# Shaping a minibinder against a DUF2846 domain-containing protein

Let's begin with the surface that the binder covered. It was a largely nonpolar patch, built from a helical stretch and neighbouring loops and strands, with aspartates set among the greasy side chains. It belonged to our target, a DUF2846 domain-containing protein from Flavobacteriales.

The target sequence: MKITLKQTITLSLFACTLTLSSCALRTVPSDYASVKLDVIDNNTLGNGKVLIYNGAGILHKMDNTARLNIGLDGKSLGQIRPKEYVIVDLAKGKHEFTVLHIDMVNMRSKHPVEINENTKVIKIEPTITSNKLTVTNMLPEKFDQYIERPEIR

The starting minibinder, 91 residues long: NISKEEAIARFKISAYVIALGKLKKIFKDNKDKVKDPKEFKRLLKEDLKELKDLLKKFKSDNPKLIKIAKKILKEANELEKEIDEWYKKLQ

The binder met this patch with its first two helices. Every structure and outcome here was computed, and none was checked by experiment. A script made each variant from the best design so far, which I'll call the reference.

## 1. Ala15 to Met and Ile18 to Lys

In binder helix 1, Ala15 only grazed target Met104, Ile128 and Thr129, while Ile18 rested on target Met104. With both replacements in place, the target was predicted to be engaged better than by the starting design.

Met15 packed against target Asp103, Met104 and Met107, and Lys18 added a salt bridge to that aspartate. Either fuller packing or charge pairing could have helped. Both replacements were carried forward.

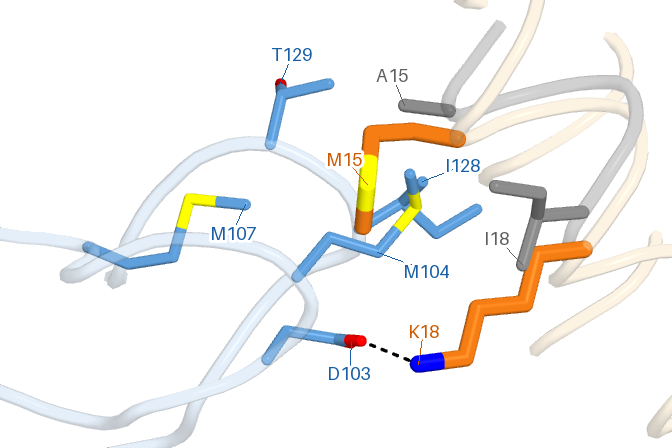
Ala15 to Met and Ile18 to Lys near target Asp103, Met104 and Met107, with old side chains gray, new ones orange and target residues blue. Throughout, dashed lines are the polar contacts of just the one model drawn; the text counts only contacts that most of the models share.

## 2. Lys64 to Ile

Lys64, in binder helix 3, had no lasting contact with the target. The modelled interface with isoleucine was about as good as the reference's. Isoleucine made no lasting contact either, which probably explains the tie, and the reference stayed.

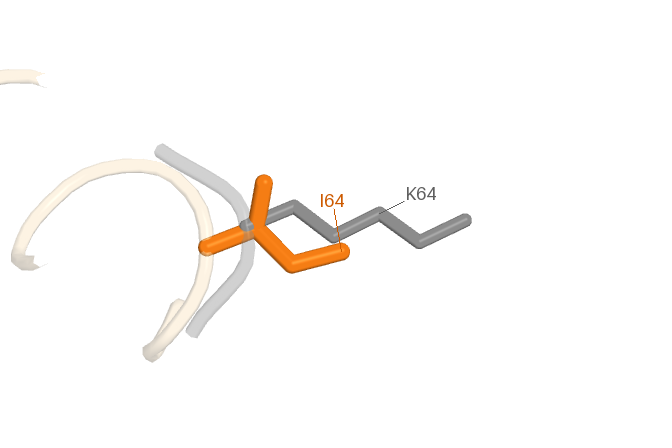
Lys64 to Ile, with no target residue near enough to draw.

## 3. Met15 to Arg

The binder's Met15 lay against target Asp103, Met104 and Met107. The arginine variant was predicted to be a weaker binder than the reference.

Arginine formed a salt bridge with target Asp103 and a hydrogen bond to the backbone of target Ile128, but left Met104. Apparently, the polar gains did not repay the loss of methionine's nonpolar fit.

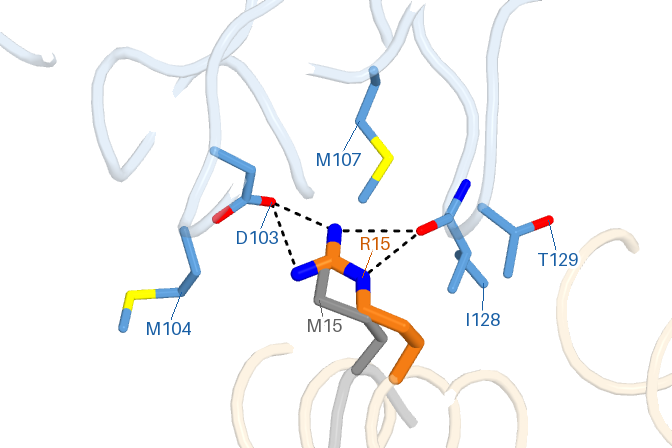
Met15 to Arg among target Asp103, Met104, Met107 and Ile128.

## 4. Lys22 to Tyr

Lys22, in binder helix 1, touched target Leu59, hydrogen-bonded to its backbone and paired with target Asp63. With tyrosine there, predicted engagement was far worse than the reference's.

The ring lay against both residues but made neither polar interaction. Those losses, the ring's bulk, or both might have been responsible.

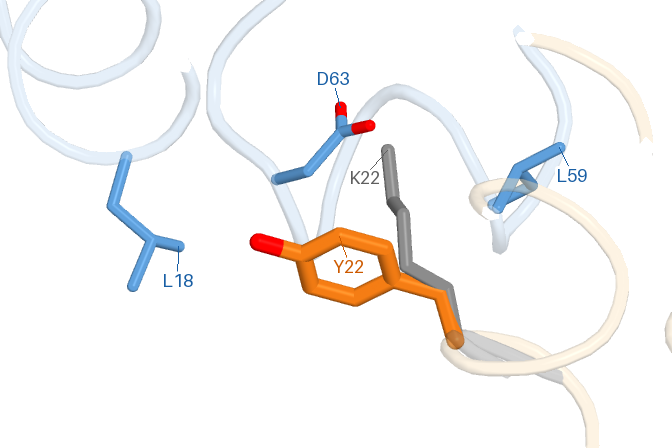
Lys22 to Tyr beside target Leu59 and Asp63, with the old binder overlaid on the new pose.

## 5. Ala19 to Lys and Leu43 to Phe

Ala19, in binder helix 1, sat against target Leu59 and Ile128, and Leu43, in helix 2, against target Ile58. The computed interface came out far worse than the reference's.

The binder shifted, with Lys19 reaching target Asp103 and Phe43 spreading over target Gly57 to Leu59. A long, charged residue may have been a poor fit for alanine's nonpolar niche, though this variant alone could not separate the replacements.

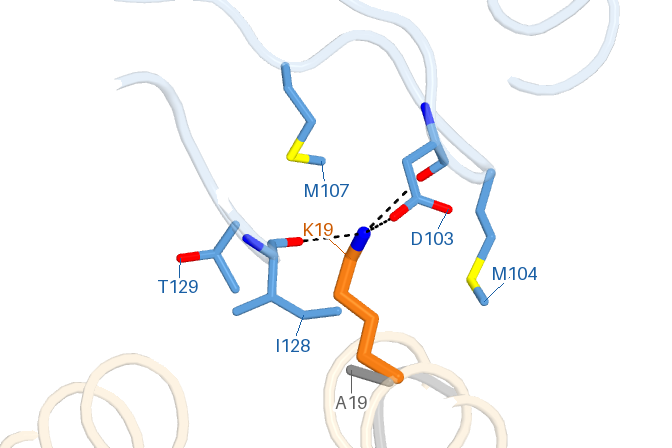
Ala19 to Lys near target Asp103, Met107 and Ile128, with the old binder overlaid on the new pose.

## 6. Met15 to Val

In the reference, Met15 spanned target Asp103, Met104 and Met107. Valine made for a far weaker predicted binder.

It retained only target Met104, and neighbouring binder residues lost packing too. Valine was probably too short, and its branched shape generally suits helices less well.

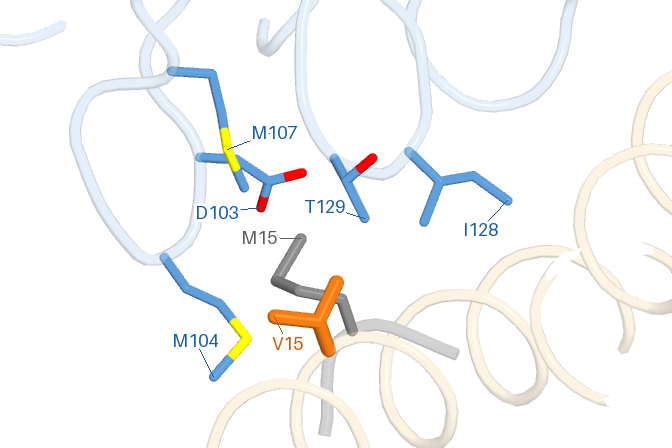
Met15 to Val facing target Asp103, Met104 and Met107.

## 7. Leu43 to Phe

Here the binder's Leu43, which touched target Ile58, was replaced alone. The target was predicted to be engaged about as well as by the reference, so leucine stayed.

Phenylalanine kept the same partner, and new salt bridges to target Glu141 and Lys142 from elsewhere in helix 2 brought no net gain. This pointed to Lys19 as the likely problem in variant 5.

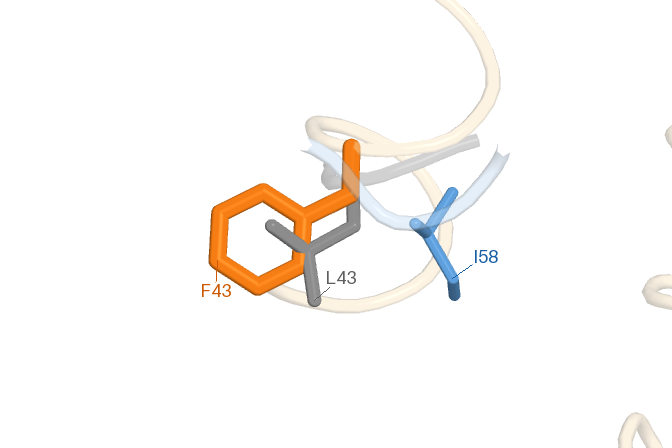
Leu43 to Phe beside target Ile58.

## 8. Tyr16 to Asn

Tyr16, in binder helix 1, leaned on target Ile128. With asparagine, the modelled interface was worse than the reference's.

That contact vanished and the pose moved. The small, polar side chain presumably could not cover isoleucine as the ring had.

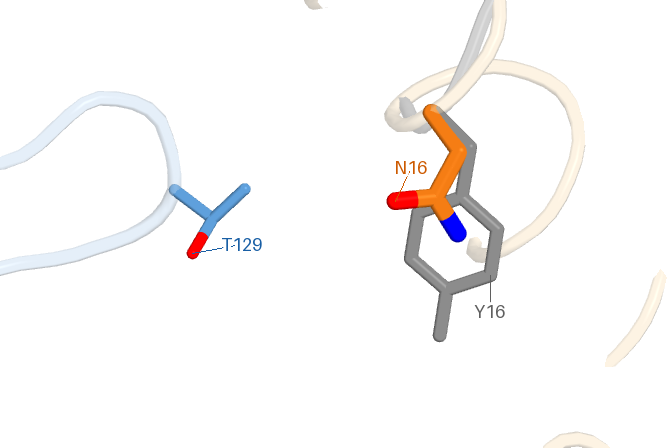
Tyr16 to Asn near target Thr129, with the old binder overlaid on the new pose.

## 9. Leu43 to Ala

We return to the binder's Leu43, on target Ile58. The alanine variant was a stronger predicted binder and became the reference.

Alanine still touched target Ile58, while the binder's Phe11 moved from target Met107 to Met104, and its Met15 lost target Asp103 and Met107. These contacts don't readily explain the gain.

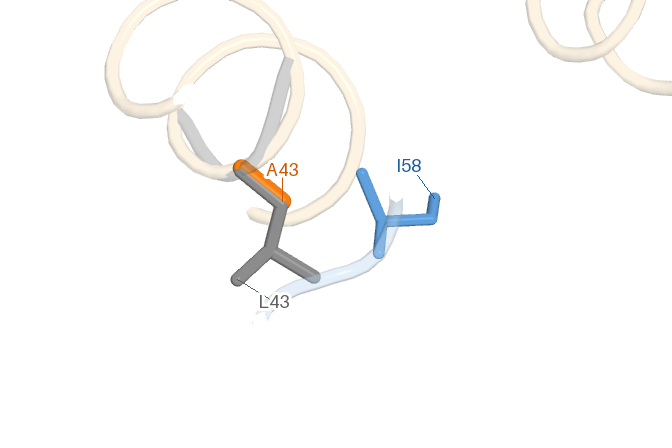
Leu43 to Ala beside target Ile58, with the old binder overlaid on the new pose.

## 10. Leu51 to Arg and Leu65 to Gln

Leu51, in binder helix 2, pressed on target Ile128; Leu65, in helix 3, had no stable target partner. With both replaced, predicted engagement fell below the reference's.

Arg51 still met target Ile128 and Gln65 remained uninvolved, but the binder shifted. Charge beside a nonpolar residue, or poorer packing within the binder, could have been the cause.

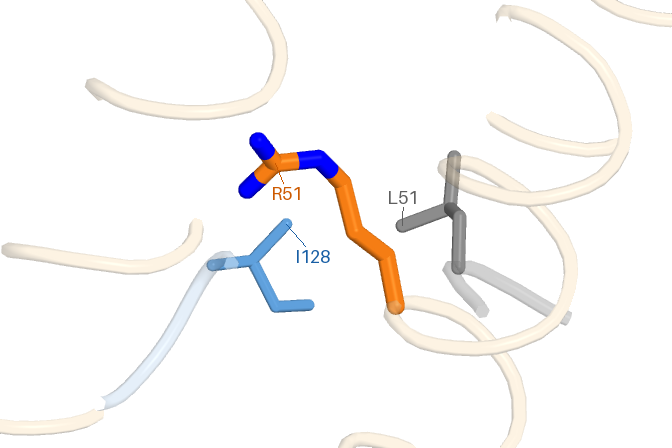
Leu51 to Arg next to target Ile128.

## 11. Lys22 to Trp and Ile68 to Glu

The binder's Lys22 held target Leu59 and Asp63, and Ile68, in helix 3, touched target Ile3. The computed interface was worse than the reference's.

In a shifted pose, Trp22 contacted target Leu59, His60, Asp63 and Ile128, while Glu68 had no steady partner. Bulk at position 22 was again a suspect, though Glu68 might have shared the blame.

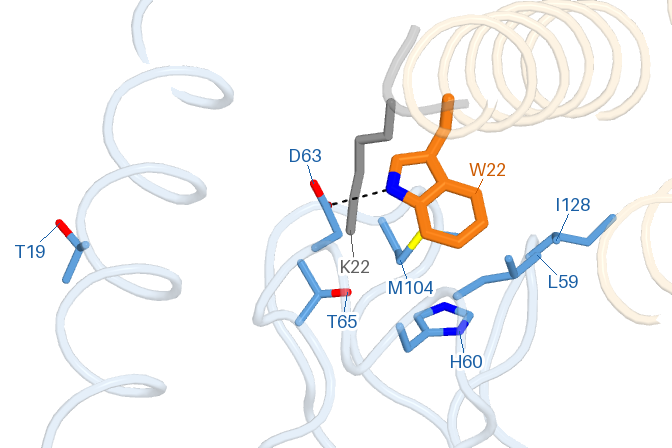
Lys22 to Trp among target Leu59, His60, Asp63 and Ile128.

## 12. Phe40 to Val and Asp47 to Pro

In binder helix 2, Phe40 touched target Ile58, and Asp47 hydrogen-bonded to the backbone of target Ile58 and Leu59. This variant was expected to bind far more weakly than the reference.

Val40 lost contact, Pro47 offered only packing, and the pose moved. Lost hydrogen bonds, the missing ring and proline's tendency to disrupt helices could all have contributed.

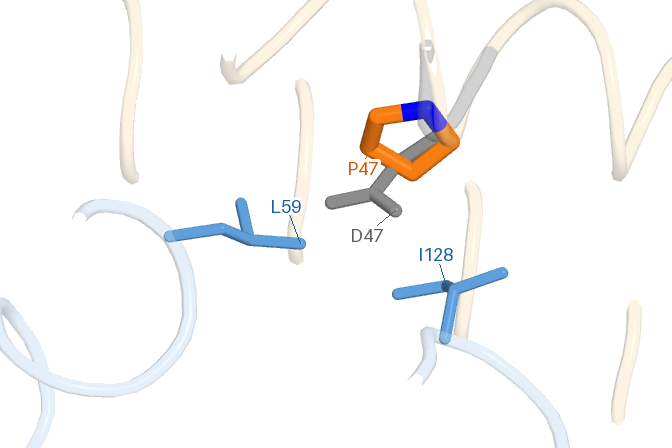
Asp47 to Pro near target Leu59 and Ile128, with the old binder overlaid on the new pose.

## 13. Asp47 to Glu

This time the binder's Asp47, bonded to that same target backbone, was lengthened by one carbon. Predicted engagement was worse than the reference's.

Glutamate bonded instead to target His60 and the backbone of target Ile128, and the binder shifted. Since the charge was unchanged, aspartate's exact reach probably mattered.

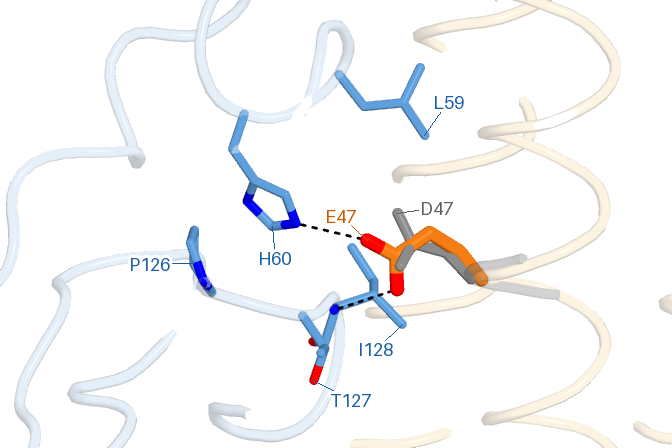
Asp47 to Glu near target Leu59, His60 and Ile128, with the old binder overlaid on the new pose.

## 14. Lys18 to Ile

The binder's Lys18 paired with target Asp103 and lay on target Met104. Restoring isoleucine gave a worse modelled interface than the reference's.

Its packing survived, but the pose shifted and the binder's Lys22 took over the salt bridge. This suggested that Lys18's charge helped position the helix.

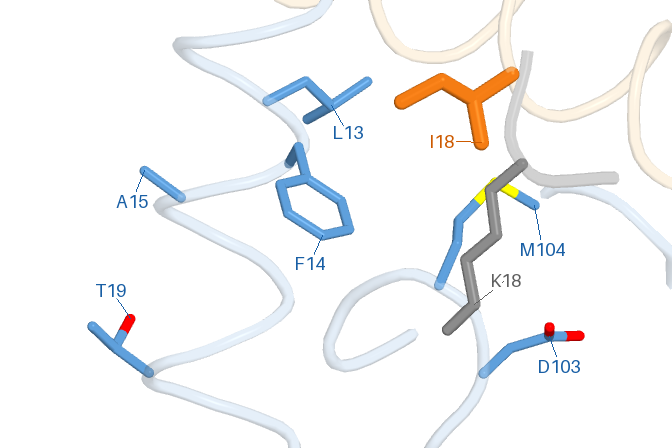
Lys18 to Ile beside target Asp103 and Met104.

## 15. Ala9 to Lys and Glu50 to Lys

Ala9, in binder helix 1, lacked a steady target contact. Glu50, in helix 2, lay against target Thr127 and Ile128 and hydrogen-bonded to the latter's backbone. The variant was a weaker predicted binder than the reference.

Neither lysine held the target, and the binder adopted a different pose. Losing glutamate's grip seemed the likelier cause, although neither replacement was tried alone.

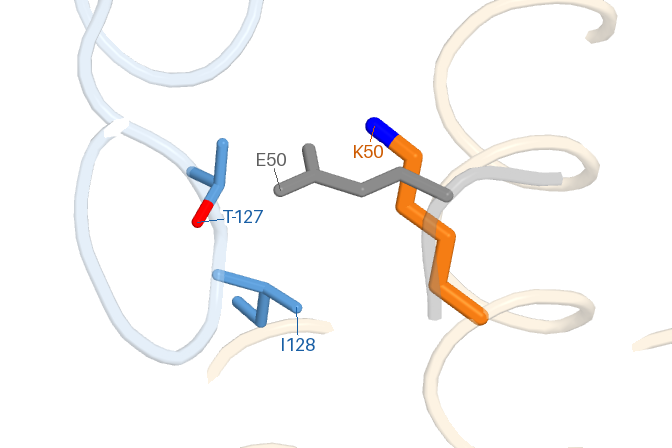
Glu50 to Lys near target Thr127 and Ile128.

## 16. Lys22 to Val

The binder's Lys22 still bonded to the backbone of target Leu59 and paired with target Asp63. With valine in place, the target was predicted to be engaged better than by the reference, and the replacement was kept.

Valine touched both residues without those bonds, and the binder's Met15 regained target Asp103 and Met107. Lysine's polar interactions therefore looked dispensable, making bulk the more plausible trouble with the aromatic rings.

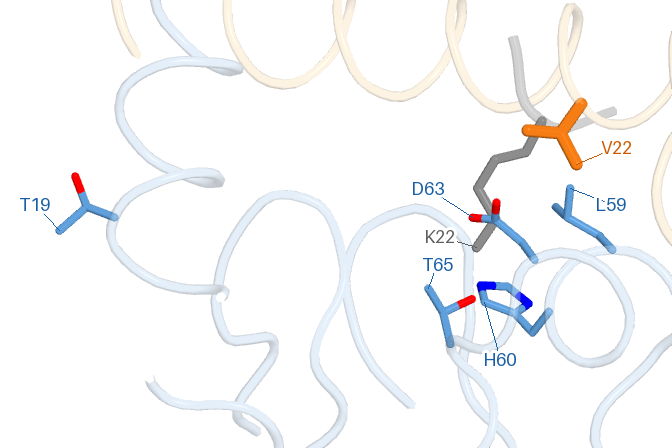
Lys22 to Val beside target Leu59 and Asp63.

## What this target wants from a binder

The best design was variant 16, carrying Met15, Lys18, Val22 and Ala43. Its interface was confidently predicted and far better than the starting one.

Its sequence: NISKEEAIARFKISMYVKALGVLKKIFKDNKDKVKDPKEFKRALKEDLKELKDLLKKFKSDNPKLIKIAKKILKEANELEKEIDEWYKKLQ

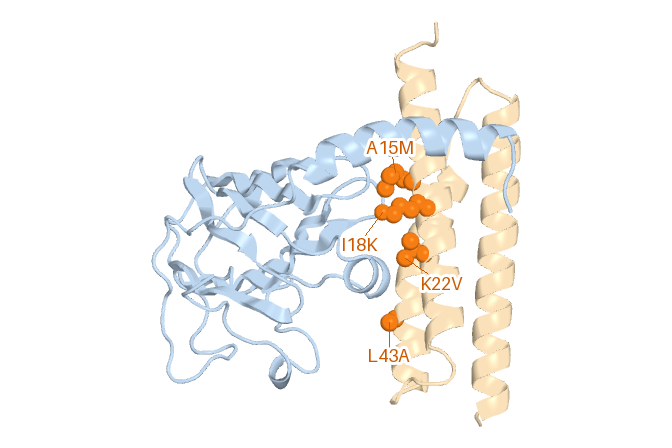
The final complex, with the target pale blue, the binder pale orange and side chains changed from the start as orange spheres.

So what should you take away? On binder helix 1, the predictions favored a long, nonpolar methionine at 15, over target Met104 and Met107, and a ring at 16, against target Ile128. They favored lysine at 18, which finally paired with both target Asp63 and Asp103, and compact nonpolar residues at 22 and probably 19.

On helix 2, they favored alanine at 43, with aspartate at 47 and probably glutamate at 50 holding the target backbone. The binder's Phe11, Leu23, Ile26, Phe40, Leu51 and Leu54 completed the nonpolar face, though none was replaced on its own.

The predictions argued against arginine or valine at 15, asparagine at 16, isoleucine at 18, aromatic bulk at 22 and a longer acid at 47. With less certainty, they also disfavored proline at 47 and positive charges at 19, 50 and 51.